Engineer: An aspartate on a helix of Immunity protein 51, our target, sits against the CDR2 loop of a designed nanobody.

The target sequence is: MAHSQILDIASEHSLTFYCGDLPADPAVVAAQHEPNGYFWEGVATFVAPEIADRLDLDSEAGMFSASGSKTDCQALQAVLEPLIGSSEAISGVITRANEAGFEFDD

The starting binder is: QVQLVESGGGSVQAGGSLRLSCAASGNTSRIRALGWFRQAPGKEREGVAALNRLIGKTYYADSVKGRFTVSLDNAKNTVYLQMNSLKPEDTALYYCAAMRRTRALRNLDPSKFDYWGQGTQVTVSA

This is the structural model for those sequences.
Amino acid sequence: MAHSQILDIASEHSLTFYCGDLPADPAVVAAQHEPNGYFWEGVATFVAPEIADRLDLDSEAGMFSASGSKTDCQALQAVLEPLIGSSEAISGVITRANEAGFEFDD
Amino acid sequence: QVQLVESGGGSVQAGGSLRLSCAASGNTSRIRALGWFRQAPGKEREGVAALNRLIGKTYYADSVKGRFTVSLDNAKNTVYLQMNSLKPEDTALYYCAAMRRTRALRNLDPSKFDYWGQGTQVTVSA
């Protein structure tokens, strides 16, 4: 089951998901991060930097939000959904980010 | 905190060149983008150029495309603005700015930048 949705309003698209009750949360907390919308902006930036560069990321603590074209929202959704749904997957991302010296925004 | 210090401003005749520098110091590891803005007397601050630090992609205001080049020296934490074919309308106080959160850069929106330098004056005489 998908955790995120893409909203379509007047030619603009938004990829959104609520934070705080995701399958990934235990791994995020174990890694000493807050599993909030700002953390997920960091994830998007690290794993899909060219897609993220084309979107307006405007999340809050309780919700990730990215706005832009339908194609970019769909592409980012495809990247993020496996990470949202898996503690193992997000742990791998956090490990790679740490090794690269990338700091999250949580 | 991040501190930004601009240098390289000055006076030149139209058609001339200048290179601005902006040294970033402090907690620079979370800077996602760096940019240049300018403000002429009686006008609002406007975006000139910006660079996404992670992918190296650059953005320019239409008024400076082909004349100005933004670049980054990661080892020195220094962003540059090479300004060629300068015109009197380029006269302004030029500011360096840094962005912590990932936001789209294509509109060169100053509200998306978190840290600002004090500015360096560029004056282009006819």

Numbering runs sequentially along each chain, with no antibody scheme. How do the two meet?

Analyst: Every structure and outcome here is computed from models of the interface, not measured. That aspartate is target D53, which meets binder N52, I55, K57 and Y59. CDR1 faces target F102, E103 and D105, while CDR3 lies along target L55 to S59 and reaches Y38, E41 and T45 on a helix. Each variant mutates the parent sequence, meaning the best binder so far.

Engineer: Tell me whether Y59W affects how the binder binds the target.

Analyst: It seems to: predicted binding weakens sharply. In CDR2, Y59 hydrogen-bonds to target D53, and with tryptophan the binder cannot be placed reliably. Losing the hydroxyl, adding a larger ring, or both could be responsible.

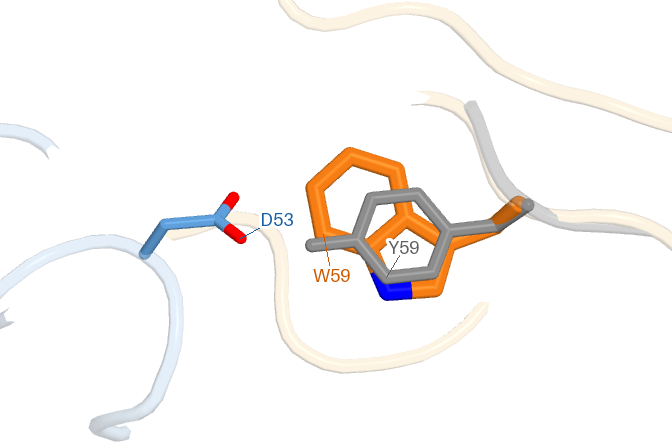
Y59W is laid onto the parent's pose near target D53, with the old side chain gray, the new one orange and the target blue. The close-ups each come from a single predicted structure, whose polar contacts are dashed; the text follows the consensus of the predictions, so the two can differ.

Engineer: Should R101Y be avoided?

Analyst: Yes, modelled binding drops steeply. In CDR3, R101 rests against target Y38, forms a salt bridge with E41 and hydrogen-bonds to the S59 backbone. Tyrosine trades all that for contact with target D105. A neutral ring apparently cannot replace arginine's charge and reach.

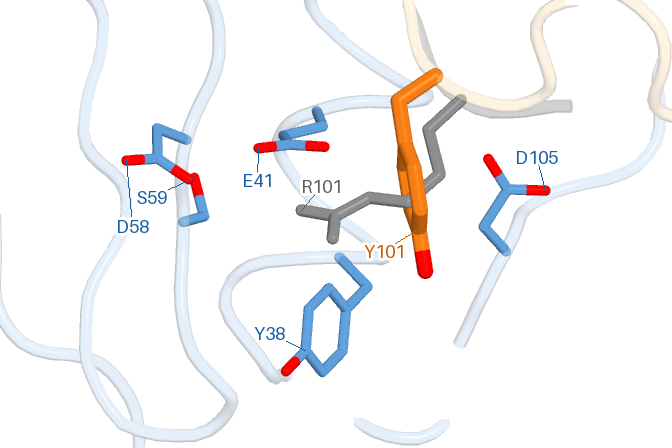
R101Y is shown with target Y38, E41, D58, S59 and D105.

Engineer: What happens to binding when the binder carries S29N/R101S?

Analyst: It probably deteriorates badly. In the parent sequence, S29 in CDR1 hydrogen-bonds to target E103, and R101 pairs with target E41. The variant has no dependable binding geometry, and the loss cannot be divided between its mutations.

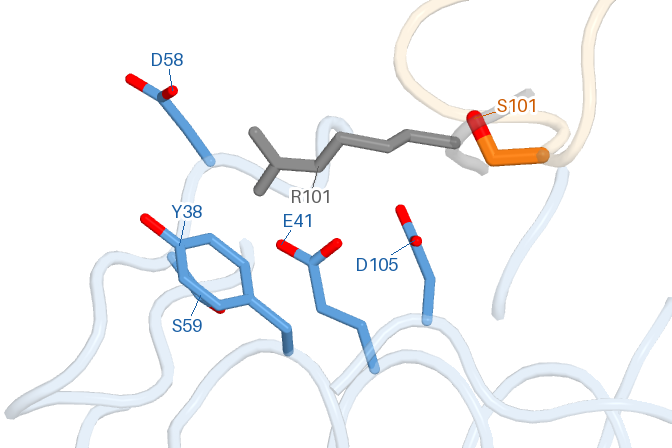
R101S is shown with target Y38, E41, D58, S59 and D105.

Engineer: Does N52H/L105N make the association less stable?

Analyst: Yes, it is predicted to be far less stable. N52 in CDR2 hydrogen-bonds to target D53, which L105 in CDR3 only grazes. Histidine may fit poorly, or the leucine may support its own loop, but the variant's placement is too uncertain to tell.

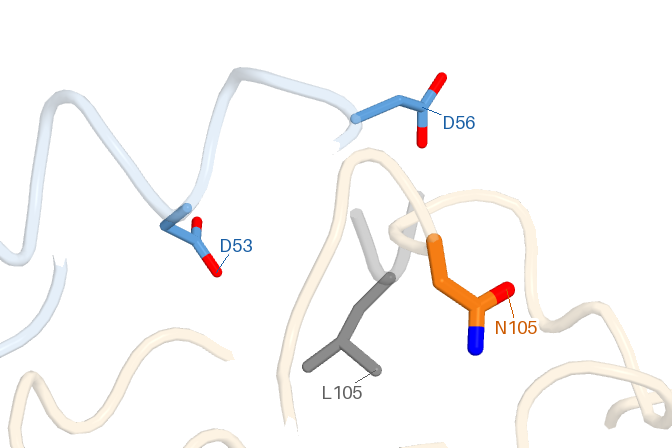
L105N is overlaid on the parent's pose beside target D53 and D56.

Engineer: Any binding benefit from L54I?

Analyst: Yes, a predicted benefit. Leucine at this CDR2 position only brushes target T45 and F102, whereas isoleucine settles against T45. Branching closer to the backbone may bring nonpolar surface nearer that threonine. Binder S29 also gains packing against target E103. L54I joins the parent sequence.

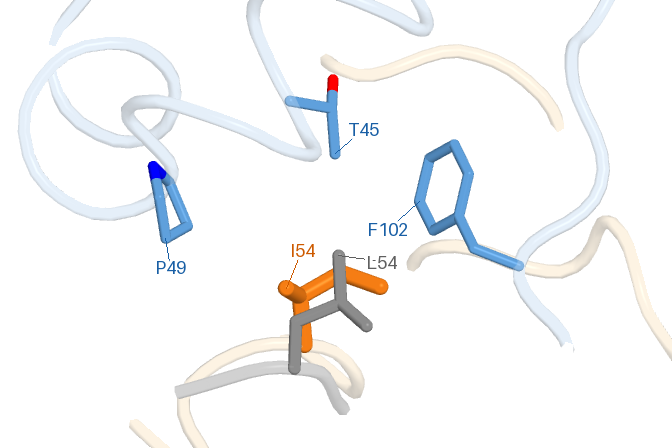
L54I is shown with target T45, P49 and F102.

Engineer: Tell me whether I55Q/Y59R binds better or worse than the parent sequence.

Analyst: Much worse, by prediction. In CDR2, I55 lies against target P49, E50 and D53, and Y59 hydrogen-bonds to D53. No trustworthy arrangement emerges for the variant. Glutamine may be too polar for that packing, and arginine may not reproduce tyrosine's geometry, but neither mutation is isolated.

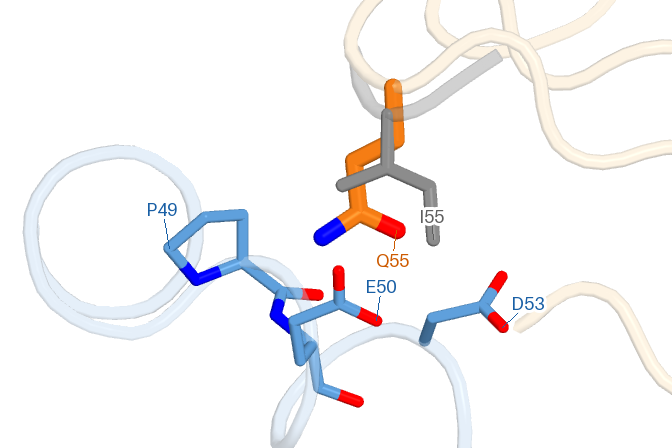
I55Q is overlaid on the parent's pose beside target P49, E50 and D53.

Engineer: Tell me whether S29Y affects binding.

Analyst: It seems to: computed binding weakens. Tyrosine still lies against target E103 but loses serine's hydrogen bond to it. The short side chain probably holds its hydroxyl at a better distance from the carboxylate.

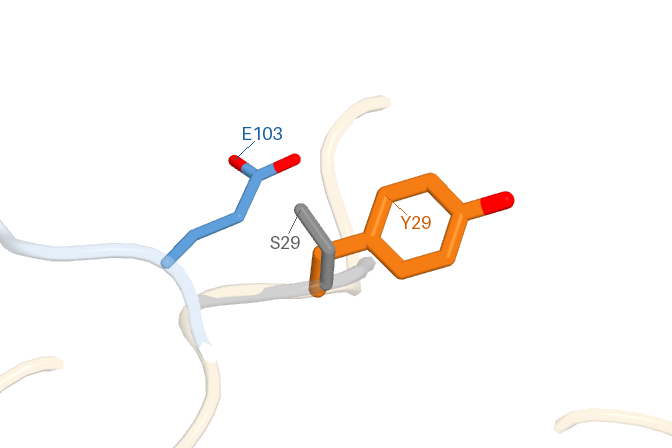
S29Y is shown with target E103.

Engineer: Should R30F be avoided?

Analyst: Not necessarily; it is predicted to be neutral. In CDR1, R30 gives up a salt bridge with target E103 and a hydrogen bond to the F104 backbone, while phenylalanine leans on E103 and D105. Binder S29 loses its hydrogen bond, but binder R103 gains a salt bridge with target D58, and binder R100 replaces R32 as the partner of target D105. These changes may cancel, and the parent sequence stays.

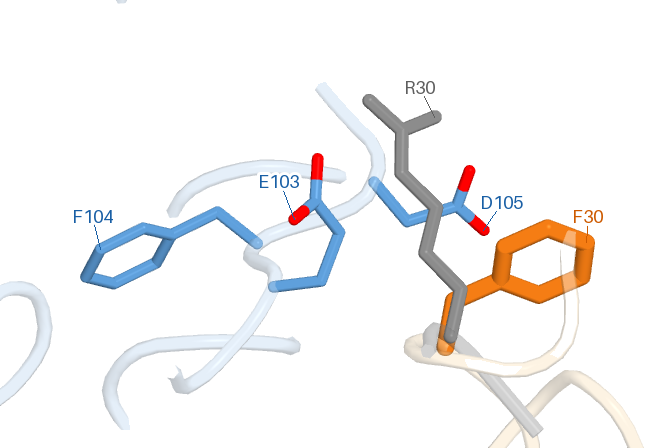
R30F is shown with target E103, F104 and D105.

Engineer: What happens to binding with R101S alone?

Analyst: It probably deteriorates. Serine makes no lasting target contact, so the links to target E41 and S59 disappear. Neighbouring binder T102 also loses its hold on target T45 and A52, suggesting that the arginine helps seat this stretch of CDR3.

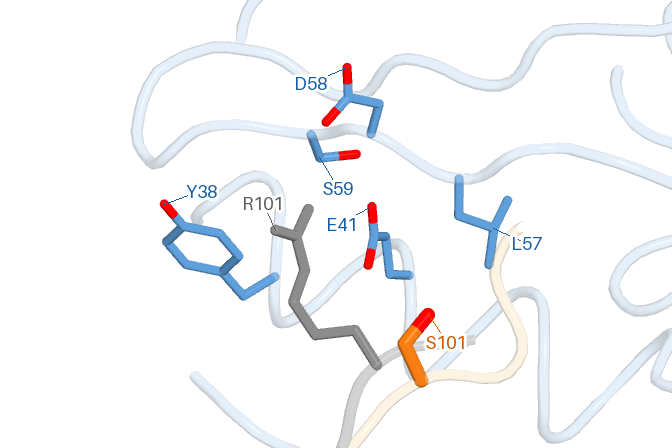
R101S is shown with target Y38, E41, L57, D58 and S59.

Engineer: Does G56D/T102S make the association less stable?

Analyst: No, modelled stability is about the same. Binder position 56 in CDR2 has no persistent target contact either way. In CDR3, serine keeps threonine's hydrogen bond to target T45 and its contact with L57, loses A52, and adds a backbone hydrogen bond with L57. Binder R103 also pairs with target D58. Threonine's methyl looks dispensable in this pairing, but neither mutation is kept.

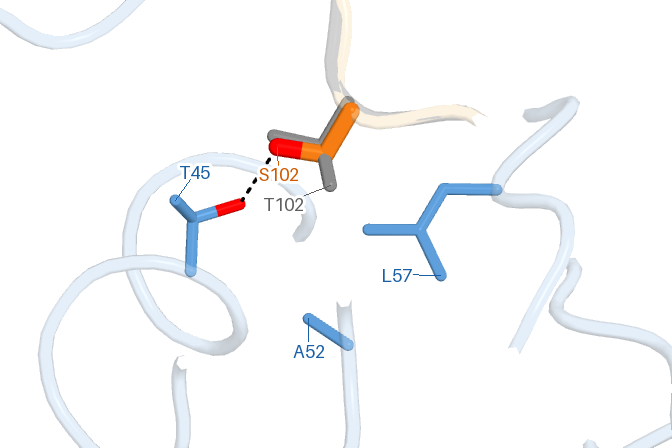
T102S is shown with target T45, A52 and L57.

Engineer: Any binding benefit from I55F/R101Q?

Analyst: None. It's a large predicted liability, with no reliable placement on the target. Phenylalanine may crowd the surface that isoleucine covers at target P49, E50 and D53, while glutamine lacks the charge to pair with target E41. Either or both could matter.

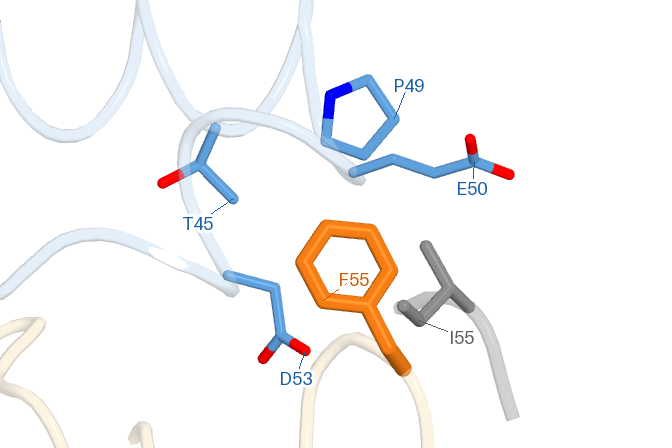
I55F is shown with target T45, P49, E50 and D53.

Engineer: Tell me whether R30F/A104L binds better or worse than the parent sequence.

Analyst: Better, in the prediction. A104 in CDR3 uses its backbone to hydrogen-bond with target L55 and D56, whereas leucine packs against D56. F30 loses arginine's contacts and finds no stable replacement. Binder Y59 gains packing against target D53, and binder R100 again takes over target D105 from R32. Since R30F alone is neutral on this same parent, leucine's added surface is the likelier source of the gain. Both mutations carry forward.

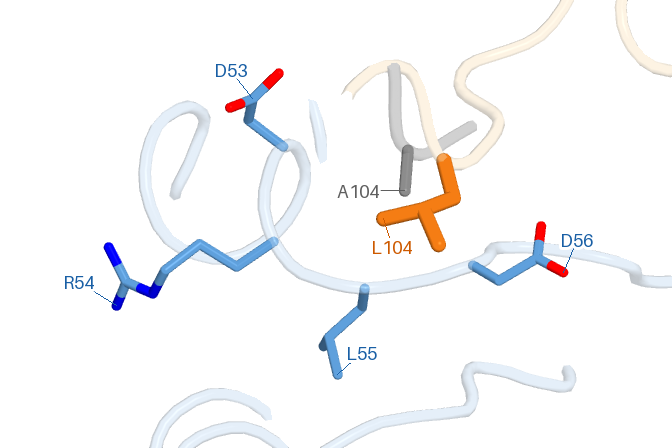
A104L is shown with target D53, R54, L55 and D56.

Engineer: Tell me whether F30R/T102P affects binding.

Analyst: It seems to: predicted binding improves. The restored R30 forms a salt bridge with target E103. Proline gives up the hydrogen bond to target T45 but nestles against E41 and L57, with a backbone hydrogen bond to L57. Binder R101 gains a salt bridge with target D58, while binder K112 loses one with target D56. Proline may stiffen CDR3 in a suitable shape, though its share is not isolated. Both mutations enter the parent sequence.

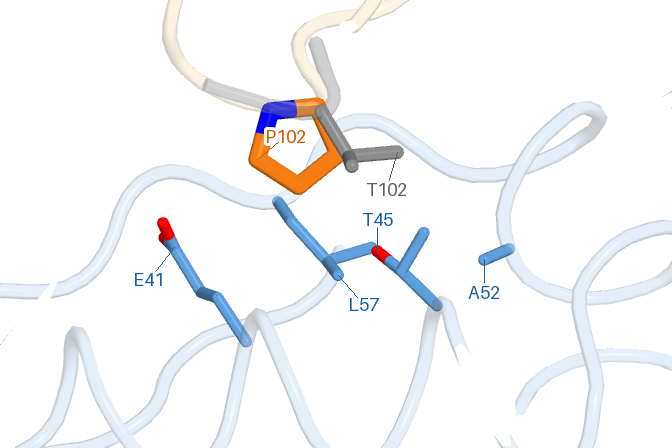
T102P is shown with target E41, T45, A52 and L57.

Engineer: Should R32A/L104A be avoided?

Analyst: Yes, expected binding drops a long way. R32 in CDR1 lies against target F102 and hydrogen-bonds to the E103 backbone, while binder L104 covers target L55 and D56. With both trimmed to alanine, the model finds no convincing complex, perhaps because two loops lose support together.

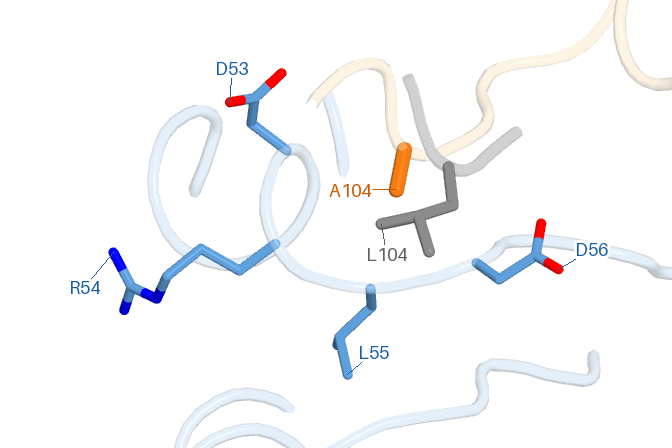
L104A is shown with target D53, R54, L55 and D56.

Engineer: What happens to binding when the binder carries P102I/R103T?

Analyst: It probably deteriorates severely. Isoleucine only skims target D53 and L57, losing proline's close fit. Threonine hydrogen-bonds to target D56 and the L57 backbone, but arginine's salt bridges with D56 and D58 are gone. Binder R101 also lets go of target D58 and S59. Altered loop shape and lost charge may both contribute.

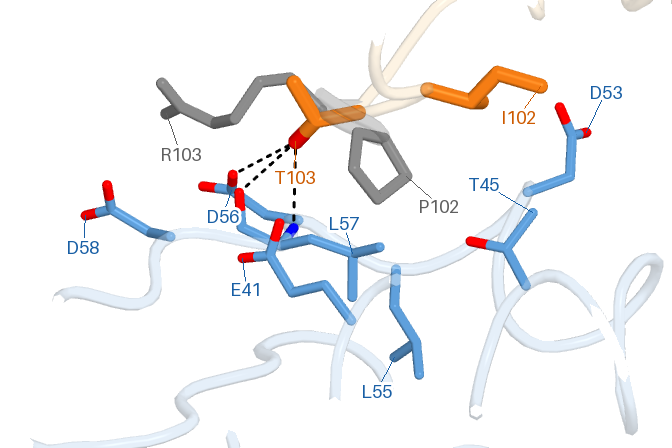
P102I/R103T is shown with target E41, T45, D53 and L55 through D58.

Engineer: Does L34F/R101N make the association less stable?

Analyst: Yes, computed stability falls greatly. Position 34 in CDR1 makes no sustained target contact with either side chain. Asparagine scarcely reaches target E41 and D105, losing arginine's network, and binder P102 loses its E41 packing and its backbone bond to L57. That echoes the other R101 replacements, although an internal effect of F34 remains possible.

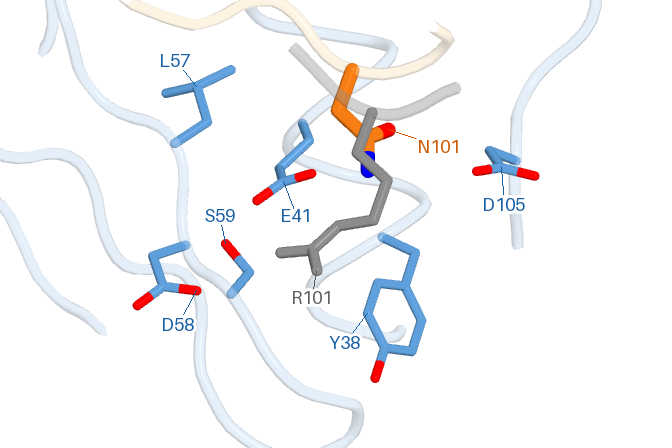
R101N is shown with target Y38, E41, L57, D58, S59 and D105.

Engineer: Any binding benefit from L104R?

Analyst: None. It's a major liability in the model. Arginine keeps leucine's contacts with target L55 and D56, and adds packing against R54 and salt bridges with E12 and D56. However, binder R103 loses its D56 salt bridge and D58 packing, and binder Y59 loses packing against target D53. The adjacent arginines may compete for D56, but the contacts don't fully explain so large a drop.

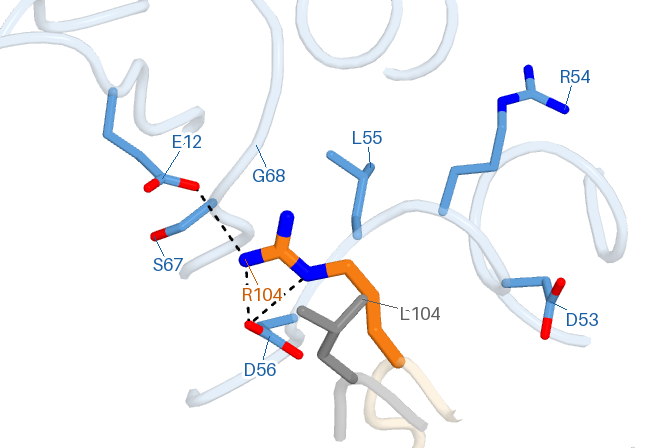
L104R is shown with target E12, D53, R54, L55 and D56.

Engineer: Which design comes out best overall?

Analyst: The one carrying L54I/T102P/A104L, with position 30 back to arginine. It is predicted to bind far better than the start, and its interface is modelled with confidence.

Its sequence is: QVQLVESGGGSVQAGGSLRLSCAASGNTSRIRALGWFRQAPGKEREGVAALNRIIGKTYYADSVKGRFTVSLDNAKNTVYLQMNSLKPEDTALYYCAAMRRPRLLRNLDPSKFDYWGQGTQVTVSA

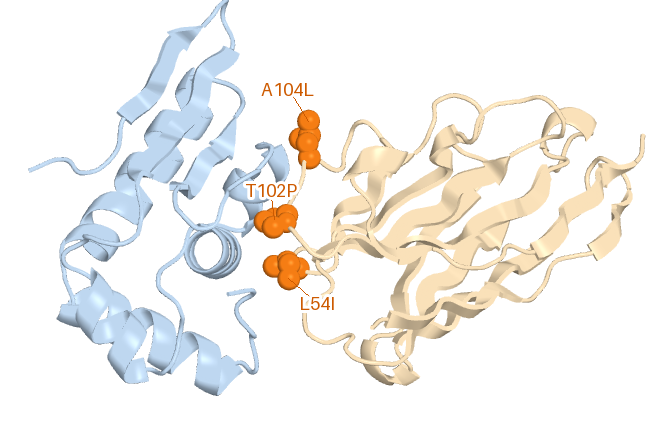
The final complex has the target in pale blue and the binder in pale orange, with side chains that differ from the start as orange spheres.

Engineer: What does this target want from a binder?

Analyst: The predictions favor well-placed arginines against its acidic surface, with nonpolar packing beside them. In CDR3, that means R101 reaching target Y38, E41, D58 and S59, and R103 pairing with target D56 and D58. They also favor proline at binder position 102, against target E41 and L57, and leucine at 104, over target L55 and D56.

In CDR2, the favored binder has N52 and Y59 hydrogen-bonding to target D53, with isoleucines at 54 and 55 against target T45 and the P49 region. In CDR1, it keeps a small hydrogen-bonding S29 at target E103 and R32 against target F102, while position 30 tolerates arginine or phenylalanine. Support for N52, I55, R32, P102 and R103 comes only from paired mutations, so it is less certain.

The predictions argue against replacing binder R101, putting larger rings at 29 or 59, or adding positive charge simply because the target is acidic. At 104, they favor leucine even though arginine makes new salt bridges.